# Fitting a nanobody to a methyltransferase domain

A surface that mixes oily side chains with charged ones poses a chemical problem: a binder must cover the oil without cutting the charges off from water or a partner. This largely helical site belonged to a methyltransferase domain-containing protein from an Acidimicrobiia bacterium.

Target sequence: MDTQPWSRFRAGLYSILFRAPKTNRLLVDLAGLSPADRVLDIGCGPGAAVRMAAEVAAESVGVDRADPMIDIARRRSRGLGNVRFEVGSAEALPFPDGAFTIVLAAHSFHHWEDRRAGLAEVARVLADGGRLLILEQYGKKHGLNDAQAATVQADMEELGFGGVKPAKHDKQLLISGDAGP

Starting nanobody: QVQLQESGGGLVQAGGSLRLSCAASGGTFIILAMGWFRQAPGKEREFVAASIVADGKTYYADSVRGRFTISRDNAKNTVYLEMNSLKPEDTAVYYCAAWATPVDSRDDNLLDTFWGQGTQVTVSS

Predicted complex (target, then binder):
């Protein structure tokens, strides 16, 4: 029976195109948004978390490297005045310095081509005292394990993030940190 | 609604080659992947090959890897299957499949699968 390539295809399609609705809700809840926040979601897909954040935040922005995902996100977010989407990568964010108070990355961080370059771009686009939240499955293949989380923490600290700590939430791993003054 | 039209099937001797085409039409969906399944008489439909639009990554059943090549022409919304070194075991009806989402859906996780009517490939000794 030749089911493995079919299963790998489905997993590949799902991992690129969709996050689970409860993962989006968890991330937005953990962010603790206020009406003054300006939010960026890296790897936003069709924009579900961006729209959720827009219910509270002053501005909510999504970025994804896949043109079809941004097309979907824009079409499904028509009529929302505080929502915007751009094609881009974590390693070269198409945004000015200090544009955001919160940056989110759920189930996308492990796909970044250069994690350190992406973290440097996040530090650049965050306002002083802004926060980064990375949410990944706790595990081996499509998430982060403890050793990888330690490396991410060390990289974040070297780039000037403070208060960096990994935390487990069920089968998810949250790595969060504050940008320096 | 996505409509899929296959072409390029036929009769060929073992060791020969065929190229299948599948043209997609329908304006209210965004196509996220396209691929091929096949069904021989008395057997269940089985996966052959697929390609994801966003990253161009391709997937092949083990039985066809190295002999079949999937490719796409994005300008024509068309997927191709080049079949080389054909064997009698490749005899089947070949179905095009597309995975697509409606442009205006409120369900961000909605993914629909669409099928062609099939094209017969017959490989003789």
């Amino acid at each position: 029976m030749d089911t493995q390539p079919w299963s790998r295809f489905r997993a590949g399609l799902y991992s690129i195109l969709f996050r689970a609705p409860k993962t989006n809700r968890l991330l937005v809840d953990l962010a603790g948004l206020s009406p003054a926040d300006r939010v960026l979601d890296i790897g936003c897909g069709p924009g579900a978390a961006v729209r959720m954040a827009a219910e509270v935040a002053a501005e909510s922005v999504g970025v994804d490297r896949a043109d079809p995902m941004i097309d979907i996100a824009r079409r499904r977010s028509r009529g929302l005045g505080n929502v915007r989407f751009e094609v881009g990568s974590a390693e070269a964010l198409p945004f000015p310095d200090g544009a955001f108070t919160i940056v989110l990355a759920a189930h996308s961080f492990h796909h970044w081509e250069d994690r350190r370059a992406g973290l440097a771009e996040v530090a650049r686009v965050l306002a002083d005292g802004g926060r980064l939240l990375i949410l990944e499955q706790y595990g081996k293949k499509h998430g982060l394990n403890d050793a990888q989380a330690a490396t991410v923490q060390a990289d974040m600290e070297e780039l000037g993030f403070g208060g960096v700590k990994p935390a487990k939430h069920d089968k998810q791993l949250l790595i969060s940190g504050d940008a320096g003054p | 609604q996505v409509q899929l039209q296959e072409s390029g099937g036929g009769l060929v001797q073992a060791g020969g080659s065929l190229r299948l085409s599948c043209a997609a039409s329908g304006g209210t969906f965004i196509i996220l992947a396209m691929g091929w399944f096949r069904q021989a008489p008395g057997k269940e439909r089985e996966f052959v090959a697929a390609s994801i639009v966003a990253d161009g990554k391709t997937y092949y059943a083990d039985s066809v890897r190295g002999r079949f090549t999937i490719s796409r022409d994005n300008a024509k919304n068309t997927v191709y299957l080049e079949m080389n070194s054909l064997k009698p075991e490749d005899t089947a009806v070949y179905y095009c499949a597309a995975w697509a989402t409606p442009v205006d859906s409120r369900d961000d996780n909605l993914l629909d699968t669409f099928w062609g009517q099939g094209t017969q490939v017959t490989v003789s000794s």

Residues are numbered sequentially along each chain, not by an antibody scheme. Every complex we will discuss was modelled, and every outcome was a prediction rather than a measurement.

## 1. D107P

Under D107P, predicted affinity moved downward. The backbone of D107, in the binder's CDR3 loop, had hydrogen-bonded to target R76. Proline made no lasting contact, and binder S105 also lost its bond to R76, suggesting that the rigid ring disturbed the loop. We kept the starting design.

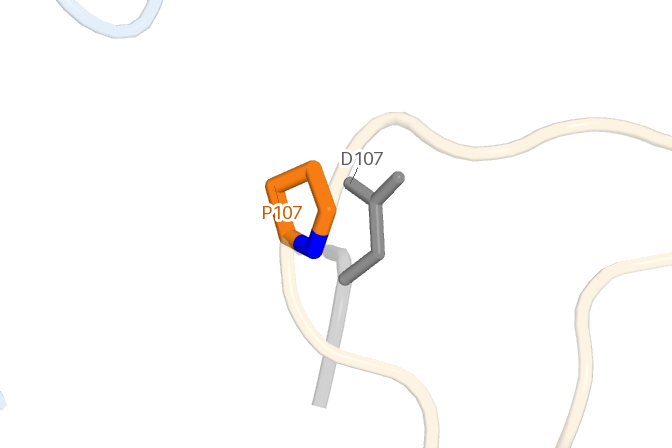
D107P, with no target residue near enough to draw; close-ups show old side chains in gray, new ones in orange and target residues in blue. Each close-up shows one of several predicted models, with close polar atoms joined by dashes; the text follows the consensus of the predictions, so the two can differ.

## 2. D104Y

Carrying D104Y, the binder was expected to attach about as firmly as before. This CDR3 aspartate had no regular partner. Tyrosine hydrogen-bonded to target R78, but the new contact brought no clear benefit, so aspartate stayed.

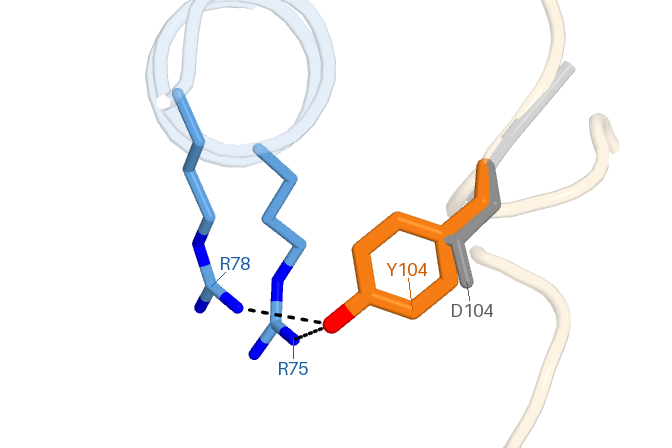
D104Y beside target R75 and R78.

## 3. I30F

In the I30F variant, the modelled hold was stronger. In CDR1, isoleucine had rested against target D71 and I72. Phenylalanine kept both and reached R75, which also formed a salt bridge with binder D104. The broad ring probably covered this helix better. This became the best design so far.

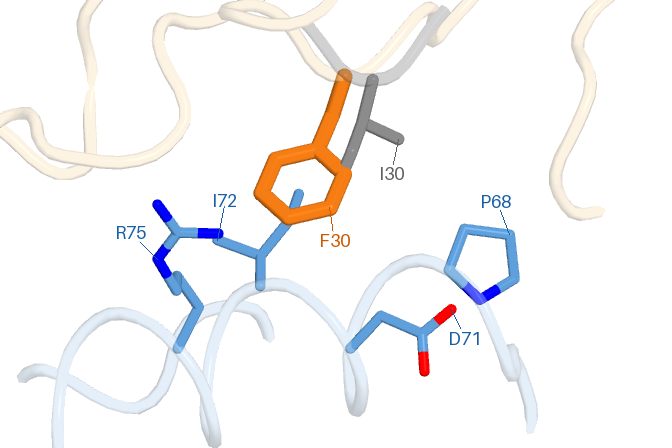
I30F with target P68, D71, I72 and R75.

## 4. N109M

N109M lowered the predicted affinity and was dropped. Methionine in CDR3 still lay against target F18 and P21, but could not reproduce asparagine's hydrogen bond to the R19 backbone. That target loop apparently needed a polar partner.

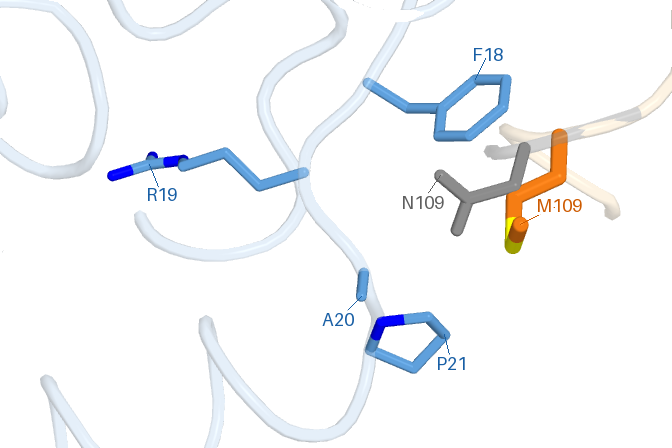
N109M with target F18, R19, A20 and P21.

## 5. I52A/D104Q

With I52A/D104Q, the binder was predicted to attach less firmly. In CDR2, I52 had covered target F9, G12, L13 and I16, whereas alanine only grazed L13. Glutamine traded the salt bridge with target R75 for a hydrogen bond to its backbone. Either loss could have mattered, and neither edit was kept.

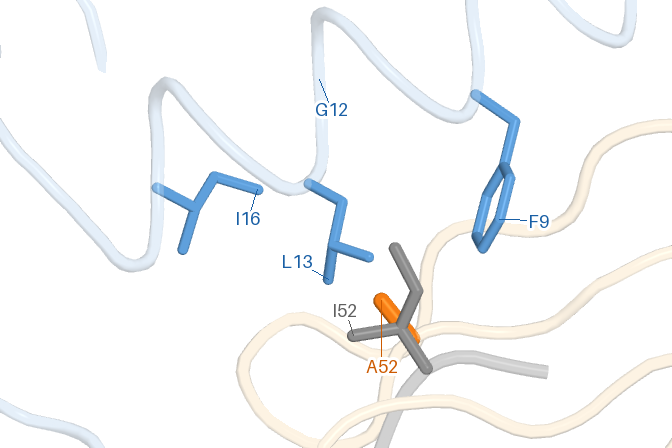
I52A with target F9, G12, L13 and I16.

## 6. F30V/V103I/N109G

The computed hold of F30V/V103I/N109G was weaker, so we moved on without it. Valine at 30 touched target P68 and I72 but gave up D71 and R75. In CDR3, isoleucine met target R75 as valine had, while glycine lost P21 and the R19 backbone bond. Both shrunken side chains were plausible culprits.

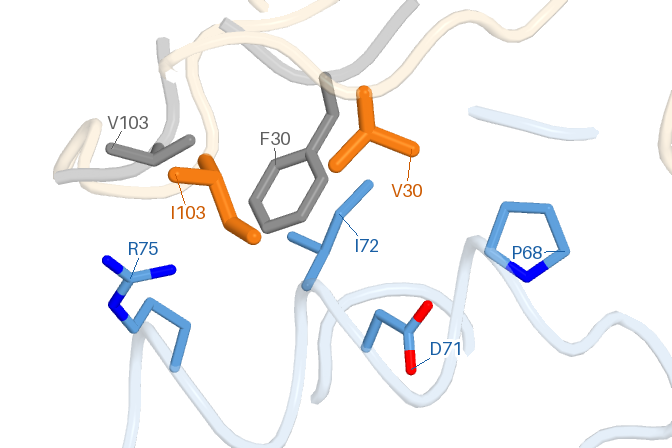
F30V and V103I with target P68, D71, I72 and R75.

## 7. W99R/D104N

Under W99R/D104N, predicted affinity fell sharply, and the pair was discarded. CDR3's W99 had lain against target W6, F9 and L13; arginine retained only W6. A charge probably suited this oily patch poorly, although asparagine also forfeited the salt bridge to target R75.

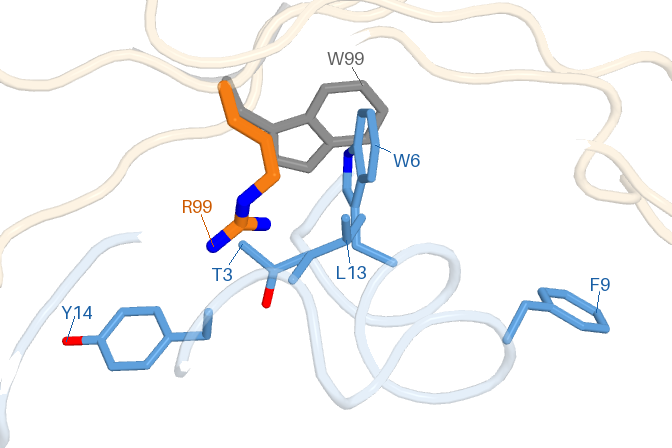
W99R with target T3, W6, F9, L13 and Y14.

## 8. W99F

Carrying W99F, the binder was expected to attach with roughly equal firmness. Phenylalanine preserved contact with target W6 and F9 while losing L13. A smaller aromatic ring seemed sufficient, but offered no advantage, so tryptophan remained.

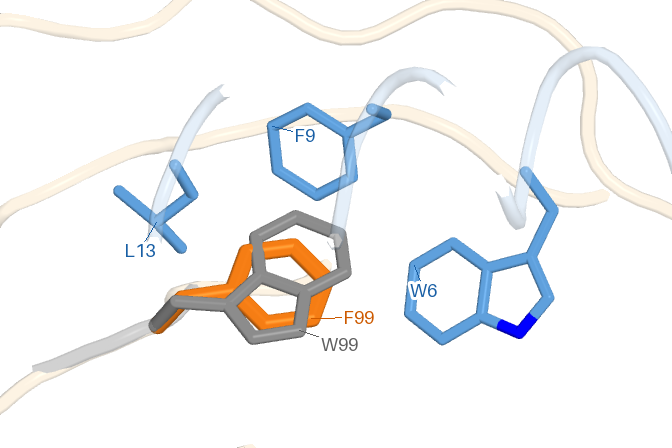
W99F with target W6, F9 and L13.

## 9. A50V/L111V

In the A50V/L111V variant, the modelled hold was much weaker. CDR2 position 50 touched target F9 either way. In CDR3, valine at 111 gained target F18 and a hydrogen bond through its backbone to Y14, but left L13, as did binder I52. Uncovering L13 may have been costly, though neither edit was tested alone. Both were set aside.

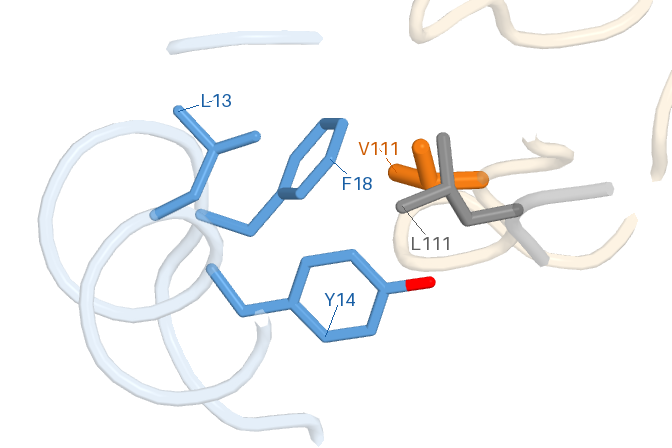
L111V with target L13, Y14 and F18.

## 10. D104F/D108L

D104F/D108L sent predicted affinity steeply downward and was rejected. The binder's D104 had paired with target R75, and its D108 with R51 and R76. Losing both negative charges from CDR3 was a likely cause, but the modelled complex was too uncertain for us to read new contacts.

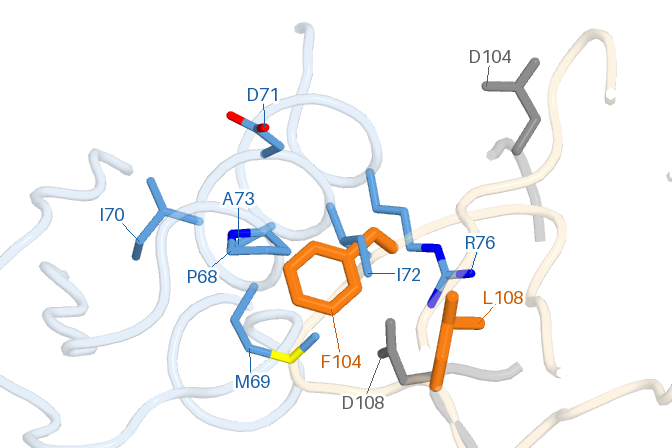
D108L and D104F, overlaid on the earlier design's pose, with target residues including M69, I72 and R76.

## 11. Y59E/S105A/D108P

With Y59E/S105A/D108P, the binder was predicted to attach far less firmly. In CDR2, glutamate turned tyrosine's packing against target R8 into a salt bridge. In CDR3, however, alanine lost the backbone bond to target R76, and proline lost the bridges to R51 and R76. Those losses probably outweighed the gain, and the I30F design remained the best so far.

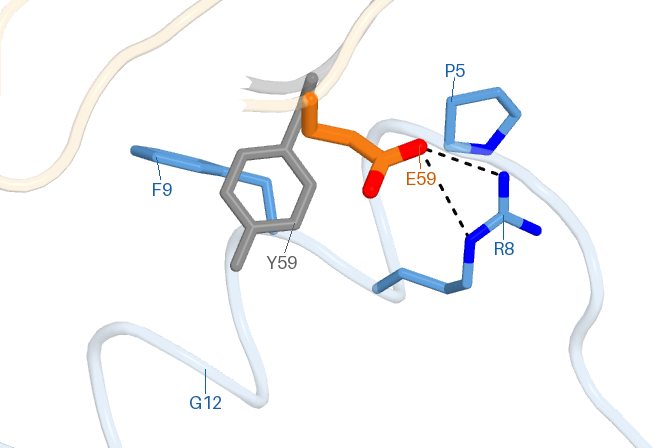
Y59E with target P5, R8, F9 and G12.

## 12. I52V/D55R

The computed hold of I52V/D55R was stronger. In CDR2, D55 had merely touched target I16. Arginine kept that contact, hydrogen-bonded to the I16 and L17 backbone, lay against M69 and formed a salt bridge with D64. Valine at 52 covered target L13 and L17, leaving F9, G12 and I16. Arginine's reach and charge offered an appealing explanation, though the edits came together. We carried both forward.

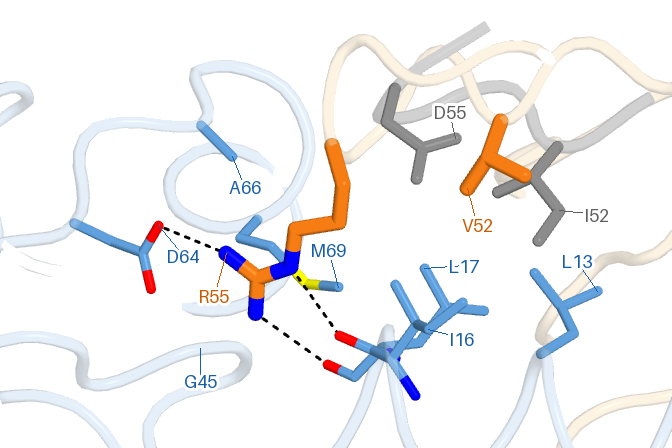
D55R and I52V with target L13, I16, L17, D64 and M69.

## 13. R55H/D104E

Under R55H/D104E, predicted affinity declined, and we kept neither edit. Histidine, shorter and mostly neutral, retained only the contact with target I16. Glutamate kept the negative charge at 104 yet lost the bridge to target R75, suggesting that geometry mattered as well as charge.

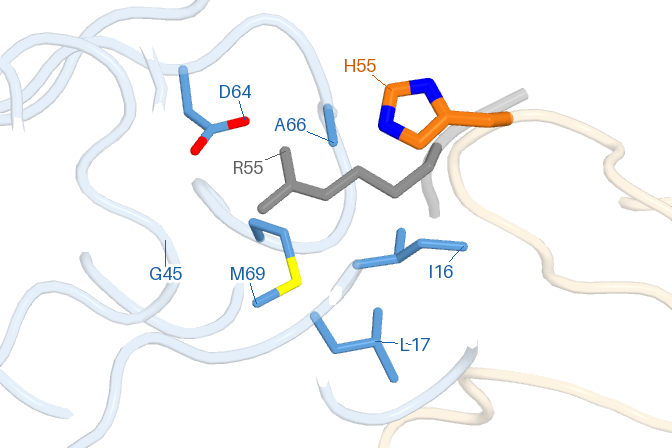
R55H with target I16, L17, D64 and M69.

## 14. D108H

Carrying D108H, the binder was expected to attach much less firmly, so aspartate stayed. It had nestled against target P46 and A48 while bridging R51 and R76; histidine only brushed R76. This single edit argued that a compact acid between those arginines was central, consistent with both earlier candidates that replaced it.

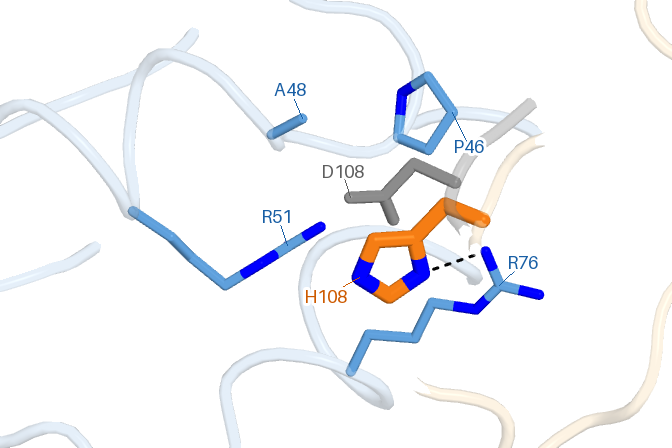
D108H with target P46, A48, R51 and R76.

## 15. R55S

In the R55S variant, the modelled hold was weaker. Serine scarcely reached target I16, losing the backbone bonds, M69 and the D64 salt bridge. Because binder V52 was unchanged, this candidate isolated the value of arginine, which we retained.

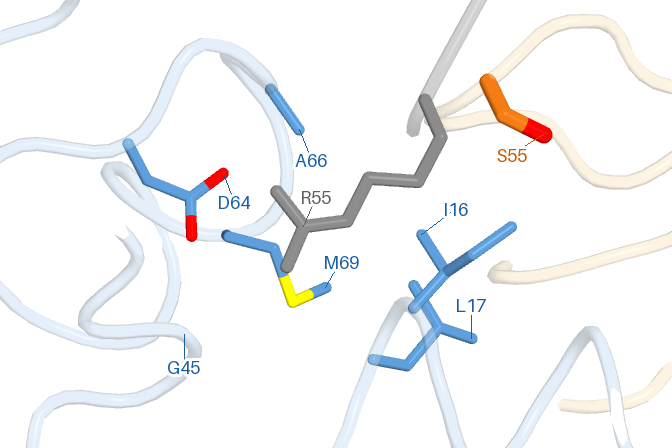
R55S with target I16, L17, D64 and M69.

## 16. A50V/Y59N/V103W

A50V/Y59N/V103W raised the predicted affinity and became the best design so far. Valine at 50 still touched target F9, and asparagine gave up tyrosine's contact with target I16. Tryptophan, like valine before it, rested on target R75, while binder D108 gained a backbone bond to R76. A broad ring against arginine may have helped, but no edit could be credited alone. Evidently A50V was tolerable in this setting.

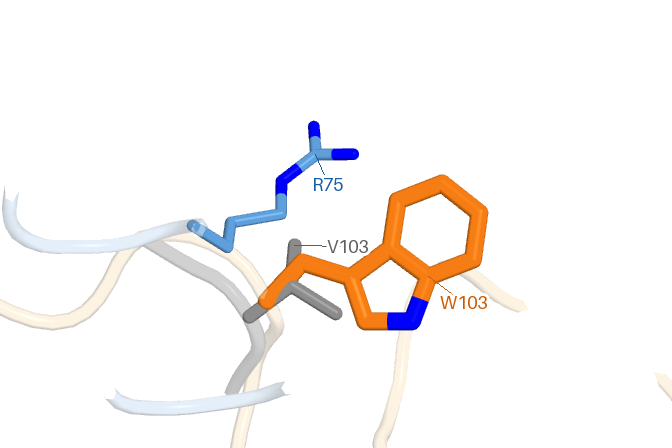
V103W beside target R75.

## 17. R55D/W103V/N109R

With R55D/W103V/N109R, the binder was predicted to attach far less firmly, and all these edits were dropped. Aspartate at 55 lost arginine's entire network, while valine at 103 still touched target R75. Arginine at 109 met target Y14 and P21 but lost F18 and the R19 backbone bond. The losses at 55 and 109 echoed earlier weakened candidates.

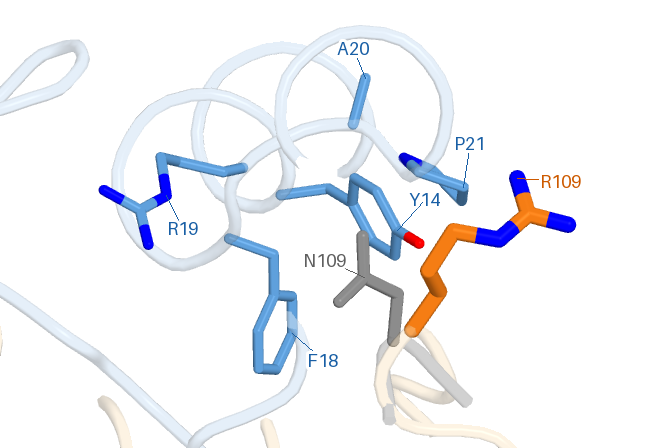
N109R with target Y14, F18, R19, A20 and P21.

## 18. V52M/S105Q

The computed hold of V52M/S105Q was much weaker, and it was not adopted. Binder V52 had sat against target L13 and L17, while S105 only skimmed R76. Longer side chains might have crowded the interface, but with no reliable model of the complex, contacts could not explain the result.

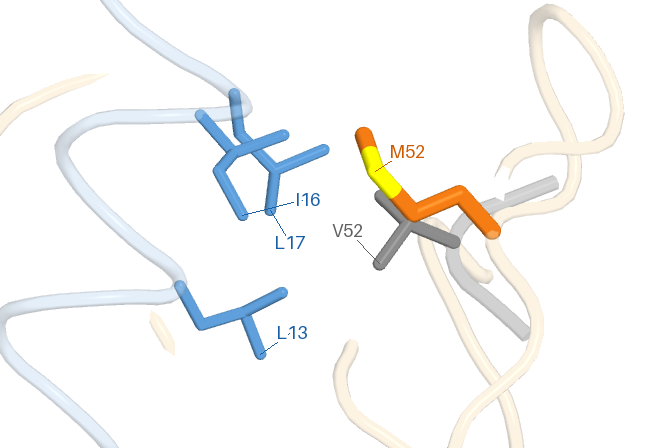
V52M, overlaid on the earlier design's pose, with target L13, I16 and L17.

## What the predictions favored

Candidate 16 was the best overall, carrying I30F/A50V/I52V/D55R/Y59N/V103W. Its modelled interface was confident, and it was predicted to bind far better than the starting nanobody.

Final sequence: QVQLQESGGGLVQAGGSLRLSCAASGGTFFILAMGWFRQAPGKEREFVAVSVVARGKTNYADSVRGRFTISRDNAKNTVYLEMNSLKPEDTAVYYCAAWATPWDSRDDNLLDTFWGQGTQVTVSS

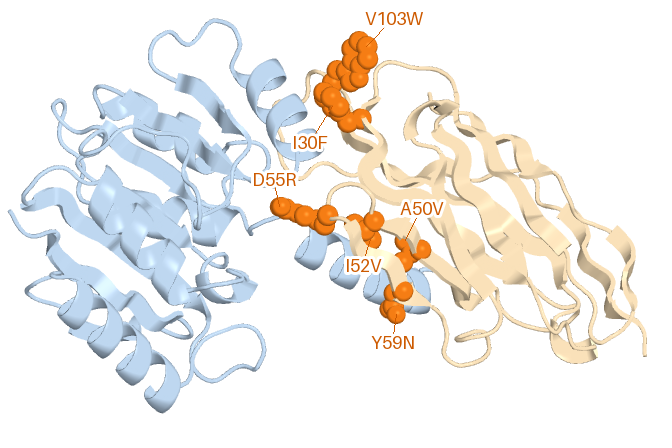
The final complex, with the target pale blue, the binder pale orange and side chains changed from the start as orange spheres.

The predictions favored matching each part of this surface separately. The target's oily W6, F9, L13 and L17 suited nonpolar cover, with an aromatic ring at binder 99, valine or isoleucine at 52 and leucine at 111. The target helix bearing I72 and R75 favored phenylalanine at binder 30 and accommodated tryptophan at 103.

Among polar contacts, the clearest preferences were binder D108 between target R51 and R76, and binder R55 reaching target D64 and the I16 and L17 backbone. Binder N109 supplied a hydrogen bond to the target's R19 backbone, while the case for D104 opposite target R75 was less certain.

The predictions argued against removing the acid at binder 108, shortening R55, replacing N109 or putting proline at 107. With less certainty, because other edits accompanied them, they also disfavored a charge at 99 and alanine or methionine at 52.